# Tuning a minibinder against a Cupriavidus plantarum DUF2059 protein

The target was a DUF2059 domain-containing protein from Cupriavidus plantarum. Its binding site combined a proline-rich loop, a hydrophobic loop and a helical surface mixing nonpolar side chains with arginines.

Target sequence: MKILALGLTLASVCIGSAYAQPAPEAVERAALRVATVVADTELIPAARGTVRNPPPGAPVELSACLSSLPSKEVVAKIAYPIADDFTADELVALARFIDTPEGQRIAQARASRLAAGQIVFALPEQDAIAVRKALPEALARKWSSGAVTQPHVVRAMRTVLEERHAYCRNTVGKVGP

Starting 63-residue binder: MSEALKALFKVFKALADKDEEGLDKAVDEFLKHAKPPNRPPYSEEFKKEIKEFLKTLYEALYS

In silico complex, binder last:
Amino acid sequence: MKILALGLTLASVCIGSAYAQPAPEAVERAALRVATVVADTELIPAARGTVRNPPPGAPVELSACLSSLPSKEVVAKIAYPIADDFTADELVALARFIDTPEGQRIAQARASRLAAGQIVFALPEQDAIAVRKALPEALARKWSSGAVTQPHVVRAMRTVLEERHAYCRNTVGKVGP
Amino acid sequence: MSEALKALFKVFKALADKDEEGLDKAVDEFLKHAKPPNRPPYSEEFKKEIKEFLKTLYEALYS
Repeated sequence: MKILALGLTLASVCIGSAYAQPAPEAVERAALRVATVVADTELIPAARGTVRNPPPGAPVELSACLSSLPSKEVVAKIAYPIADDFTADELVALARFIDTPEGQRIAQARASRLAAGQIVFALPEQDAIAVRKALPEALARKWSSGAVTQPHVVRAMRTVLEERHAYCRNTVGKVGP
Repeated sequence: MSEALKALFKVFKALADKDEEGLDKAVDEFLKHAKPPNRPPYSEEFKKEIKEFLKTLYEALYS
């Protein structure tokens, strides 16, 4: 039994390498890397830009608390949604691109625009062209549109906001009537 | 202030006024300004999710 299981495992690895099937651990690392970059360069900057320009009557202290999202809490909520909205091959390719100097420049430029209150997640044309040259067409469209526009990421964002709001209400505190 | 943020304020005003038709129109305006001009409209699924997110944000700020 154990000898057969070991032999099947080794054969699977050998067969898989011919078609570039990523190992499960590599996919998990890539998903975590992508989720971290999405959190730090799309979601948190957007929250800061939106809440720093609050509509009339919004409470200042609560708005500041809501905009101060901890990266690890956001990553914890979106890592599985990222794995649902991107394929294993897409995650590996995207994580590799993110680690290039151009991938980092593009992500940081998006973060800066969002933090300044320019709530447009899609990349400008020059950067979208660079992404299309580096990534498969379908993946390039997703990354250029912004990961926040993927359905499971959007759902996770609401959960992040609900939990942050509960934290902020307890931390900022209000004396009851 | 960006046009997307101006539309966001209209979403919040519609929520405060409990104006469901106005809310739907304001969300459409927000999504129009939150995308590049030459892209297709966002899906109805995405619109629904963003609308629920914006309602949650409104309640967090004003409840």

The structures and outcomes here were computed rather than measured, so treat them as plausible but unverified predictions. All mutations were in the binder, and each candidate was built on the running best.

## Candidate 1: p.Arg39Lys

Predicted binding by the p.Arg39Lys variant resembled that of the starting design, which remained the running best. Binder loop residue Arg39 had hydrogen-bonded to target Ser145, whereas lysine found no lasting partner. Either that bond mattered little, or new packing between binder Phe30 and target Ile119 offset its loss.

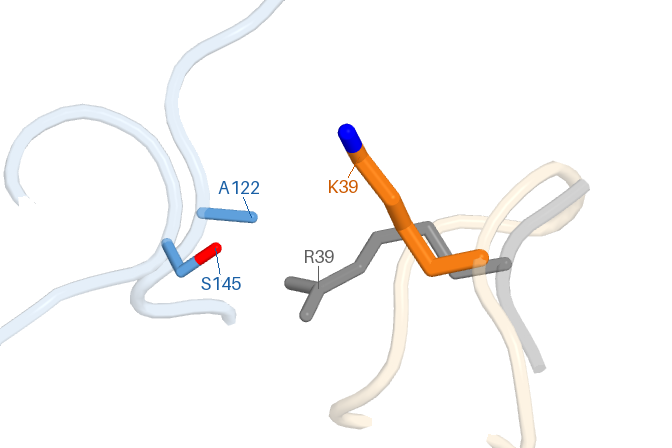
The p.Arg39Lys site, with the old side chain gray, the new one orange, and target Ala122 and Ser145 blue. Here and below, any dashes link polar atoms that lie close in one sampled model; the discussion ignores those that don't recur across predictions.

## Candidate 2: p.Phe53Ile

Against the target, p.Phe53Ile was predicted to perform far worse than the running best. Phe53, in the binder's third helix, had rested against target Met157, Arg158 and Leu161. With isoleucine, the binder could not be placed reliably, suggesting that a smaller, branched side chain could not replace the broad ring.

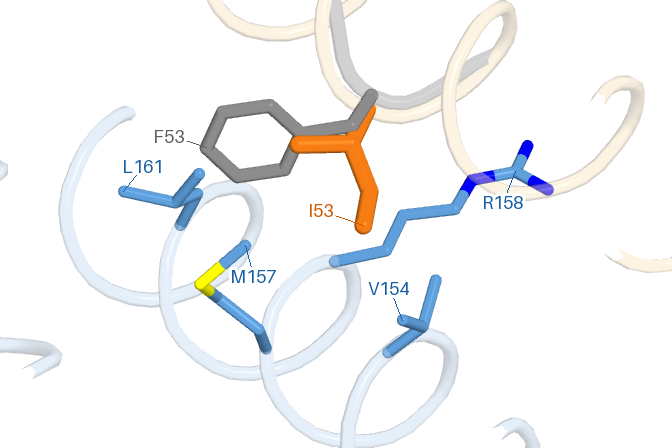
The p.Phe53Ile site beside target Val154, Met157, Arg158 and Leu161.

## Candidate 3: p.Phe9Arg, p.Pro36Ile, p.Tyr42Ser

Here's what p.Phe9Arg, p.Pro36Ile and p.Tyr42Ser did together: they raised predicted affinity, and all three were carried forward.

In the binder's first helix, Phe9 had lain against target Pro54 and Pro55; Arg9 instead hydrogen-bonded to the Pro54 backbone and leaned on Pro56. Proline-rich loops often leave carbonyls free for such a donor. Binder loop position 36 traded target Ala122 for the larger hydrophobes Phe121 and Val148. Binder Ser42 met target Pro151, where tyrosine had only grazed Thr149. Binder Lys35 and Pro37 also picked up target Val120 and Thr149, respectively. Since the mutations came together, none could take individual credit.

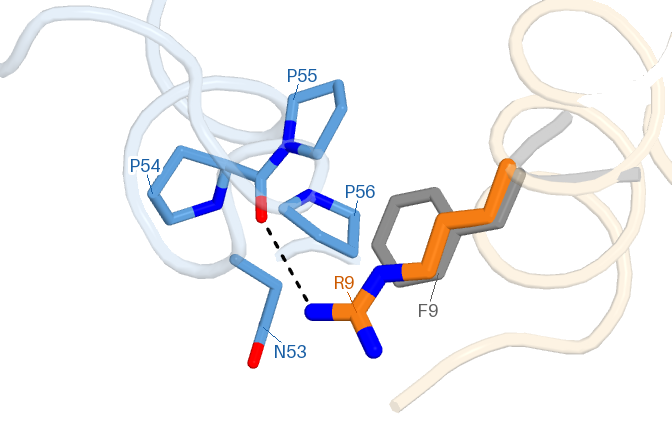
The p.Phe9Arg site beside target Asn53, Pro54, Pro55 and Pro56.

## Candidate 4: p.Ala4Val

Modelled binding by the p.Ala4Val variant trailed that of the running best. This first-helix position still touched target Ile119, but binder Leu5 lost Ile119, binder Ala34 lost its backbone hydrogen bond with target Phe121, and binder Pro37 left target Thr149. The added bulk may have nudged the binder out of register.

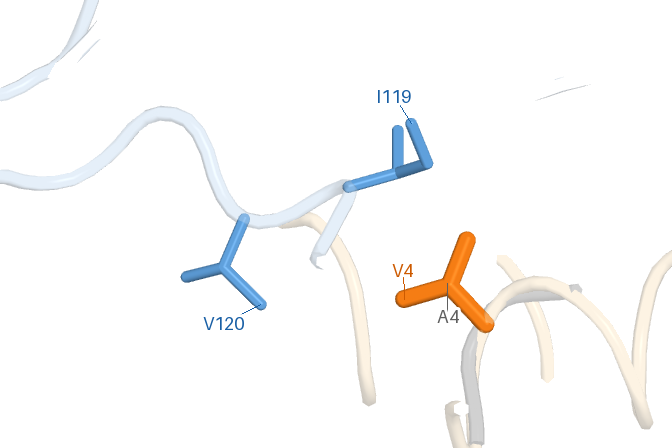
The p.Ala4Val site beside target Ile119 and Val120.

## Candidate 5: p.Lys35Arg

In the predictions, p.Lys35Arg performed on par with the running best and was not kept. Both residues lay against target Val120 and Ala122 from the binder's loop, presumably because either long side chain supplied enough nonpolar surface.

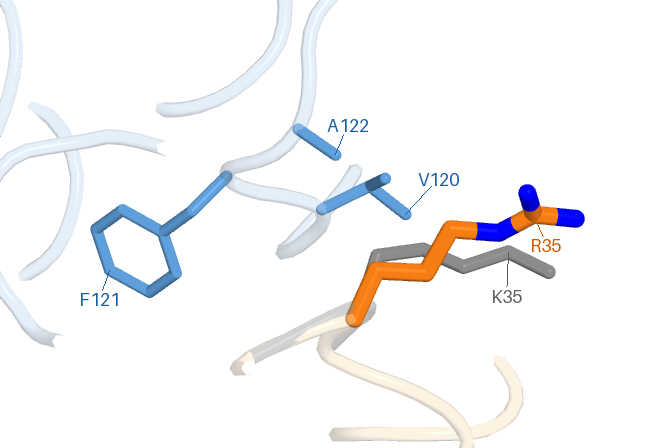
The p.Lys35Arg site beside target Val120, Phe121 and Ala122.

## Candidate 6: p.Phe46Leu

The p.Phe46Leu mutation raised predicted affinity, giving a new running best. In the binder's third helix, Phe46 had touched target Val148, Thr149, Gln150, Pro151 and Val154. Leucine kept only Thr149 and Pro151, while binder Ala34 gained packing against target Phe121. The smaller hydrophobe may have let the neighboring interface settle more comfortably.

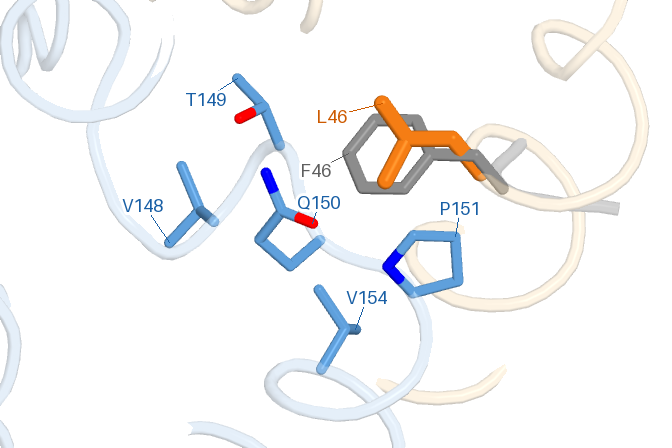
The p.Phe46Leu site among target Val148, Thr149, Gln150, Pro151 and Val154.

## Candidate 7: p.Pro37Lys

Computed binding by the p.Pro37Lys variant fell behind that of the running best. Binder Pro37 had sat against target Thr149, which lysine only brushed. Losing that packing, with nothing gained in return, was a plausible cause.

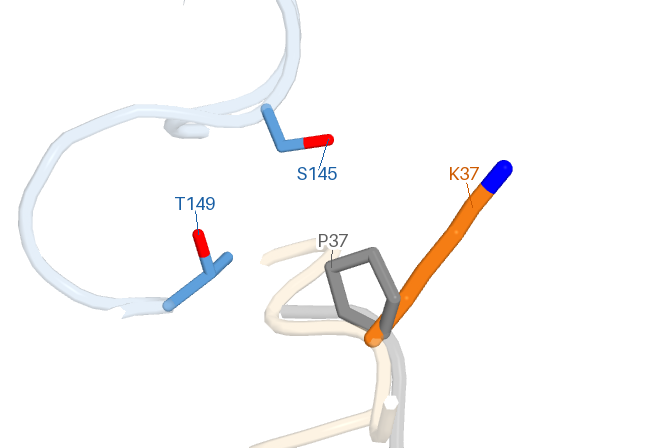
The p.Pro37Lys site near target Ser145 and Thr149.

## Candidate 8: p.Leu5Gln, p.His33Tyr, p.Ser63His

The variant combining p.Leu5Gln, p.His33Tyr and p.Ser63His was predicted to perform worse than the running best. Binder Leu5 had nestled among target Thr50, Asn53, Gly117 and Ile119; polar glutamine retained only Ile119. Binder position 33 stayed peripheral, while position 63 went from skimming target His165 to a backbone hydrogen bond with target Arg169.

Binder Phe30, Thr56 and Ala60 gained contacts, but Ala34 lost its packing against target Phe121. Removing the leucine was a reasonable suspect, though it was not tested alone.

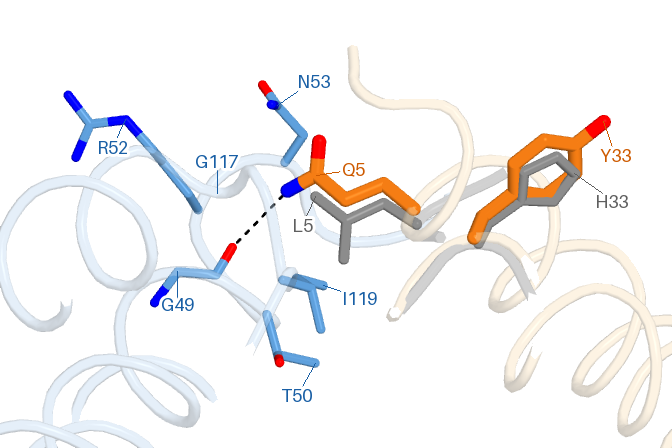
The p.Leu5Gln and p.His33Tyr sites with target residues including Thr50, Asn53, Gly117 and Ile119.

## Candidate 9: p.Pro37Lys, p.Asn38Pro, p.Glu59Phe

Together, p.Pro37Lys, p.Asn38Pro and p.Glu59Phe left predicted affinity about unchanged, and none was kept. Binder Lys37 again scarcely reached target Thr149, and position 38 had no stable partner before or after. Binder Phe59 settled against target His165, which glutamate had only grazed. Binder Arg39 also gained a salt bridge with target Asp85, packing against Lys142 and a hydrogen bond to Thr149. These gains may have balanced the cost of replacing Pro37.

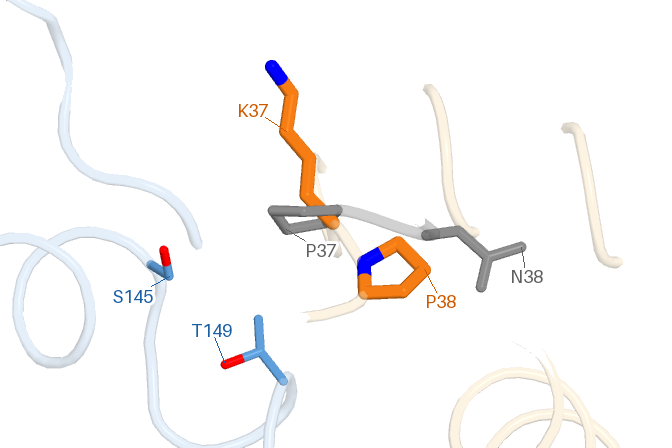
The p.Pro37Lys and p.Asn38Pro sites with target Ser145 and Thr149.

## Candidate 10: p.Asn38Pro

With p.Asn38Pro alone, predicted binding trailed far behind the running best. Neither residue steadily touched the target, but neighboring binder Pro37 lost target Thr149. That hardly explained so large a drop. Consecutive prolines might have restricted the loop unfavorably, which would fit the mutation being tolerated in candidate 9, where position 37 was lysine.

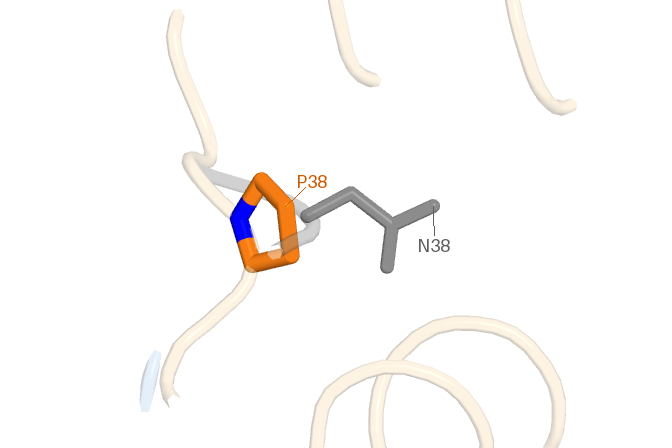
The p.Asn38Pro site, with no target residue close enough to draw.

## Candidate 11: p.Tyr62Phe

The p.Tyr62Phe variant was predicted to perform on par with the running best, so tyrosine stayed. Removing the hydroxyl from this third-helix residue cost a hydrogen bond to the backbone of target Pro56, but the ring still covered target Gly57 and Ala58. The packing apparently mattered more than the bond.

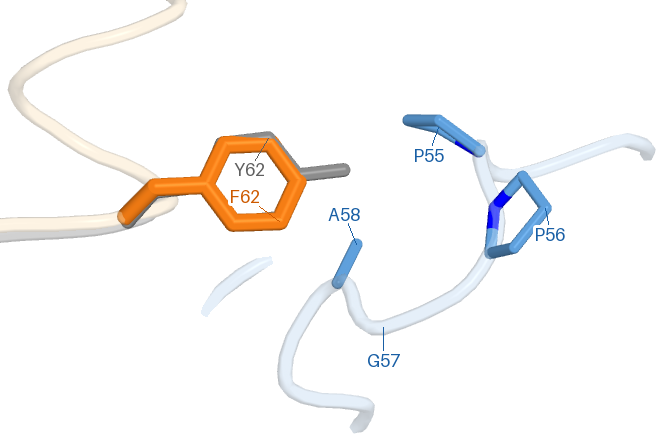
The p.Tyr62Phe site beside target Pro55, Pro56, Gly57 and Ala58.

## Candidate 12: p.Glu45Asp, p.Ala60Gly, p.Tyr62Asn

Here's what p.Glu45Asp, p.Ala60Gly and p.Tyr62Asn did: they sharply lowered predicted affinity. Binder Asp45 lost glutamate's salt bridge with target Arg155 and its contact with Pro151. Binder Gly60 kept the backbone hydrogen bond to target His165 but not the packing, and Asn62 let go of the target's proline-rich loop. Binder Leu61 gained target Pro55 and Ala58, while binder Ala34 lost packing against target Phe121. Shortening these third-helix side chains probably cost both reach and helix stability.

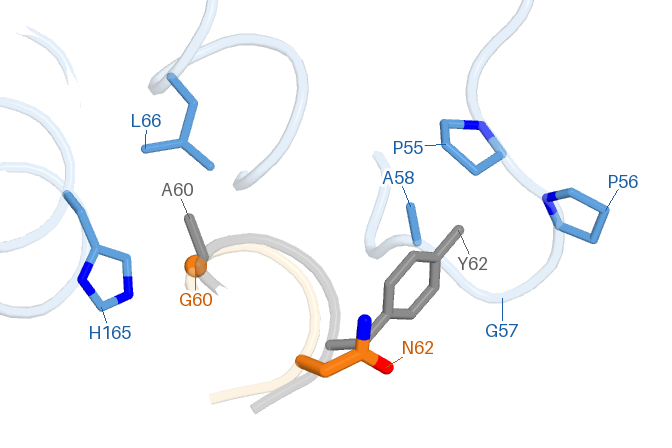
The p.Ala60Gly and p.Tyr62Asn sites with target Pro55 through Ala58, Leu66 and His165.

## Candidate 13: p.Glu49Trp

Modelled binding by the p.Glu49Trp variant fell far short of the running best. From the binder's third helix, Glu49 had lain against target Pro151, Val154 and Arg155, forming a salt bridge with the arginine. Tryptophan yielded no trustworthy placement, probably because it removed the complementary charge and crowded the site.

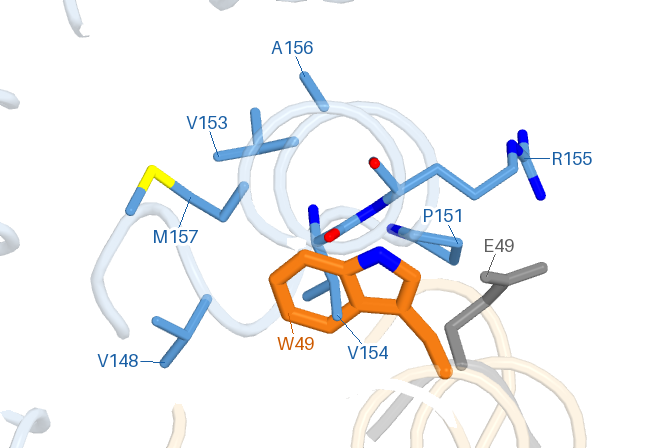
The p.Glu49Trp variant laid onto the earlier design's pose, with target residues including Pro151, Val154 and Arg155.

## Candidate 14: p.Ala4Met, p.Pro37Gln, p.Phe53Glu

With p.Ala4Met, p.Pro37Gln and p.Phe53Glu, the binder was predicted to perform far worse than the running best. It also sat differently: binder position 4 moved from target Ile119 to Gly117 and Gln118, position 37 from target Thr149 to Pro124, and position 53 from target Met157, Arg158 and Leu161 to Phe121. A carboxylate likely suited the ring's largely nonpolar seat poorly, but other mutations at each of these positions had already hurt, so blame could not be assigned.

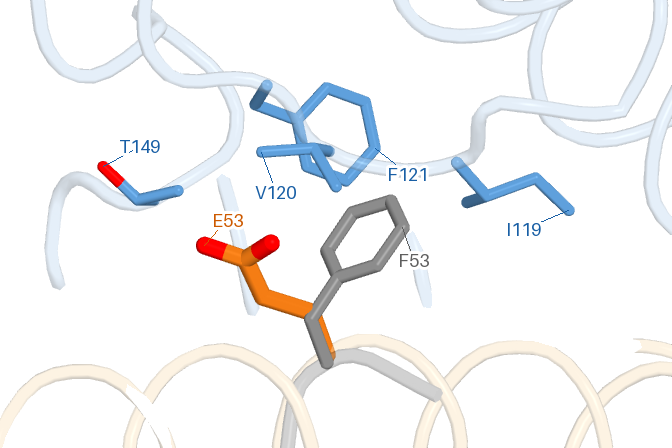
The p.Phe53Glu site with target Ile119, Val120, Phe121 and Thr149, the old binder laid onto the new pose.

## Candidate 15: p.Glu45Arg, p.Glu49Ala, p.Leu57Val

Combining p.Glu45Arg, p.Glu49Ala and p.Leu57Val greatly lowered predicted affinity, and no dependable complex emerged. Both binder glutamates had paired with target Arg155, and binder Leu57 had touched target Leu161. Reversing one charge and removing the other plausibly turned attraction into repulsion, although the shorter valine may also have contributed.

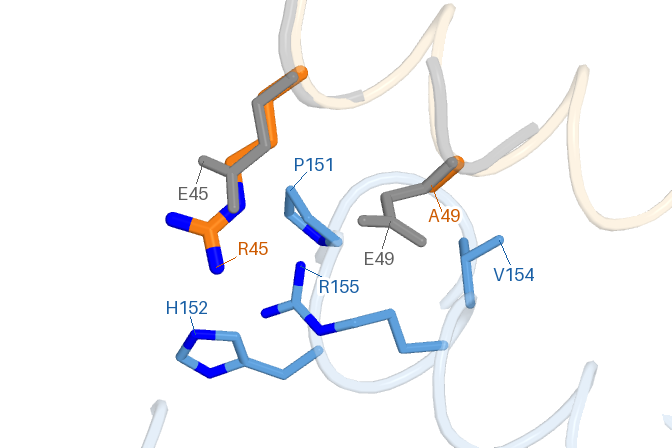
The p.Glu49Ala and p.Glu45Arg sites laid onto the earlier design's pose, with target Pro151, His152, Val154 and Arg155.

## Candidate 16: p.Phe12His, p.Ile36Ala, p.Glu59Arg

Predicted binding with p.Phe12His, p.Ile36Ala and p.Glu59Arg lagged far behind the running best. Binder position 12 still met target Pro55, and position 59 remained marginal. Binder Ala36, however, gave up isoleucine's hold on target Phe121, Val148 and Thr149, merely brushing Val120 and Ala122. Its neighbors Lys35 and Pro37 lost their packing too. This loosened loop probably outweighed new contacts from binder Thr56, Ala60 and Tyr62, though no candidate isolated the cause.

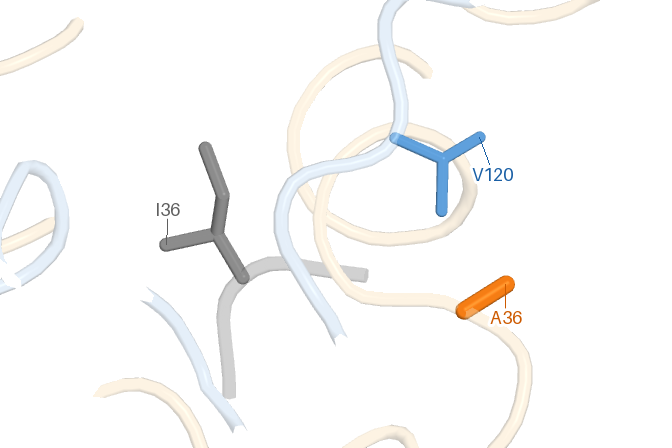
The p.Ile36Ala site near target Val120, the old binder laid onto the new pose.

## The resulting design

Candidate 6 was the overall best, carrying p.Phe9Arg, p.Pro36Ile, p.Tyr42Ser and p.Phe46Leu. It was predicted to bind far better than the start, with a confidently modelled interface.

Final sequence: MSEALKALRKVFKALADKDEEGLDKAVDEFLKHAKIPNRPPSSEELKKEIKEFLKTLYEALYS

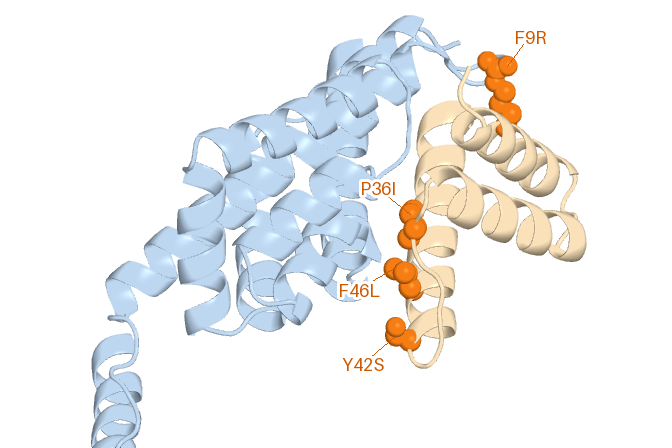
The whole final complex, with the target pale blue, the binder pale orange, and side chains differing from the start as orange spheres.

## What this target wants from a binder

Along the binder's third helix, the predictions favored aromatic Phe53 against target Met157, Arg158 and Leu161, glutamates at 45 and 49 facing target Arg155, and leucine over phenylalanine at 46. Either tyrosine or phenylalanine served at 62.

In the first helix, they favored small Ala4 and hydrophobic Leu5 beside target Ile119. In the binder's loop, they favored Ile36 against target Phe121 and Val148, Pro37 against target Thr149, and either lysine or arginine at 35. Binder Arg9, bonded to the target's proline-rich loop, and Ser42 completed the set. Evidence for binder positions 5, 9, 36, 42 and 45 came only from combined mutations.

The predictions argued against enlarging binder position 4, placing another proline directly after Pro37, removing the ring at 53, or leaving target Arg155 without its acidic partners.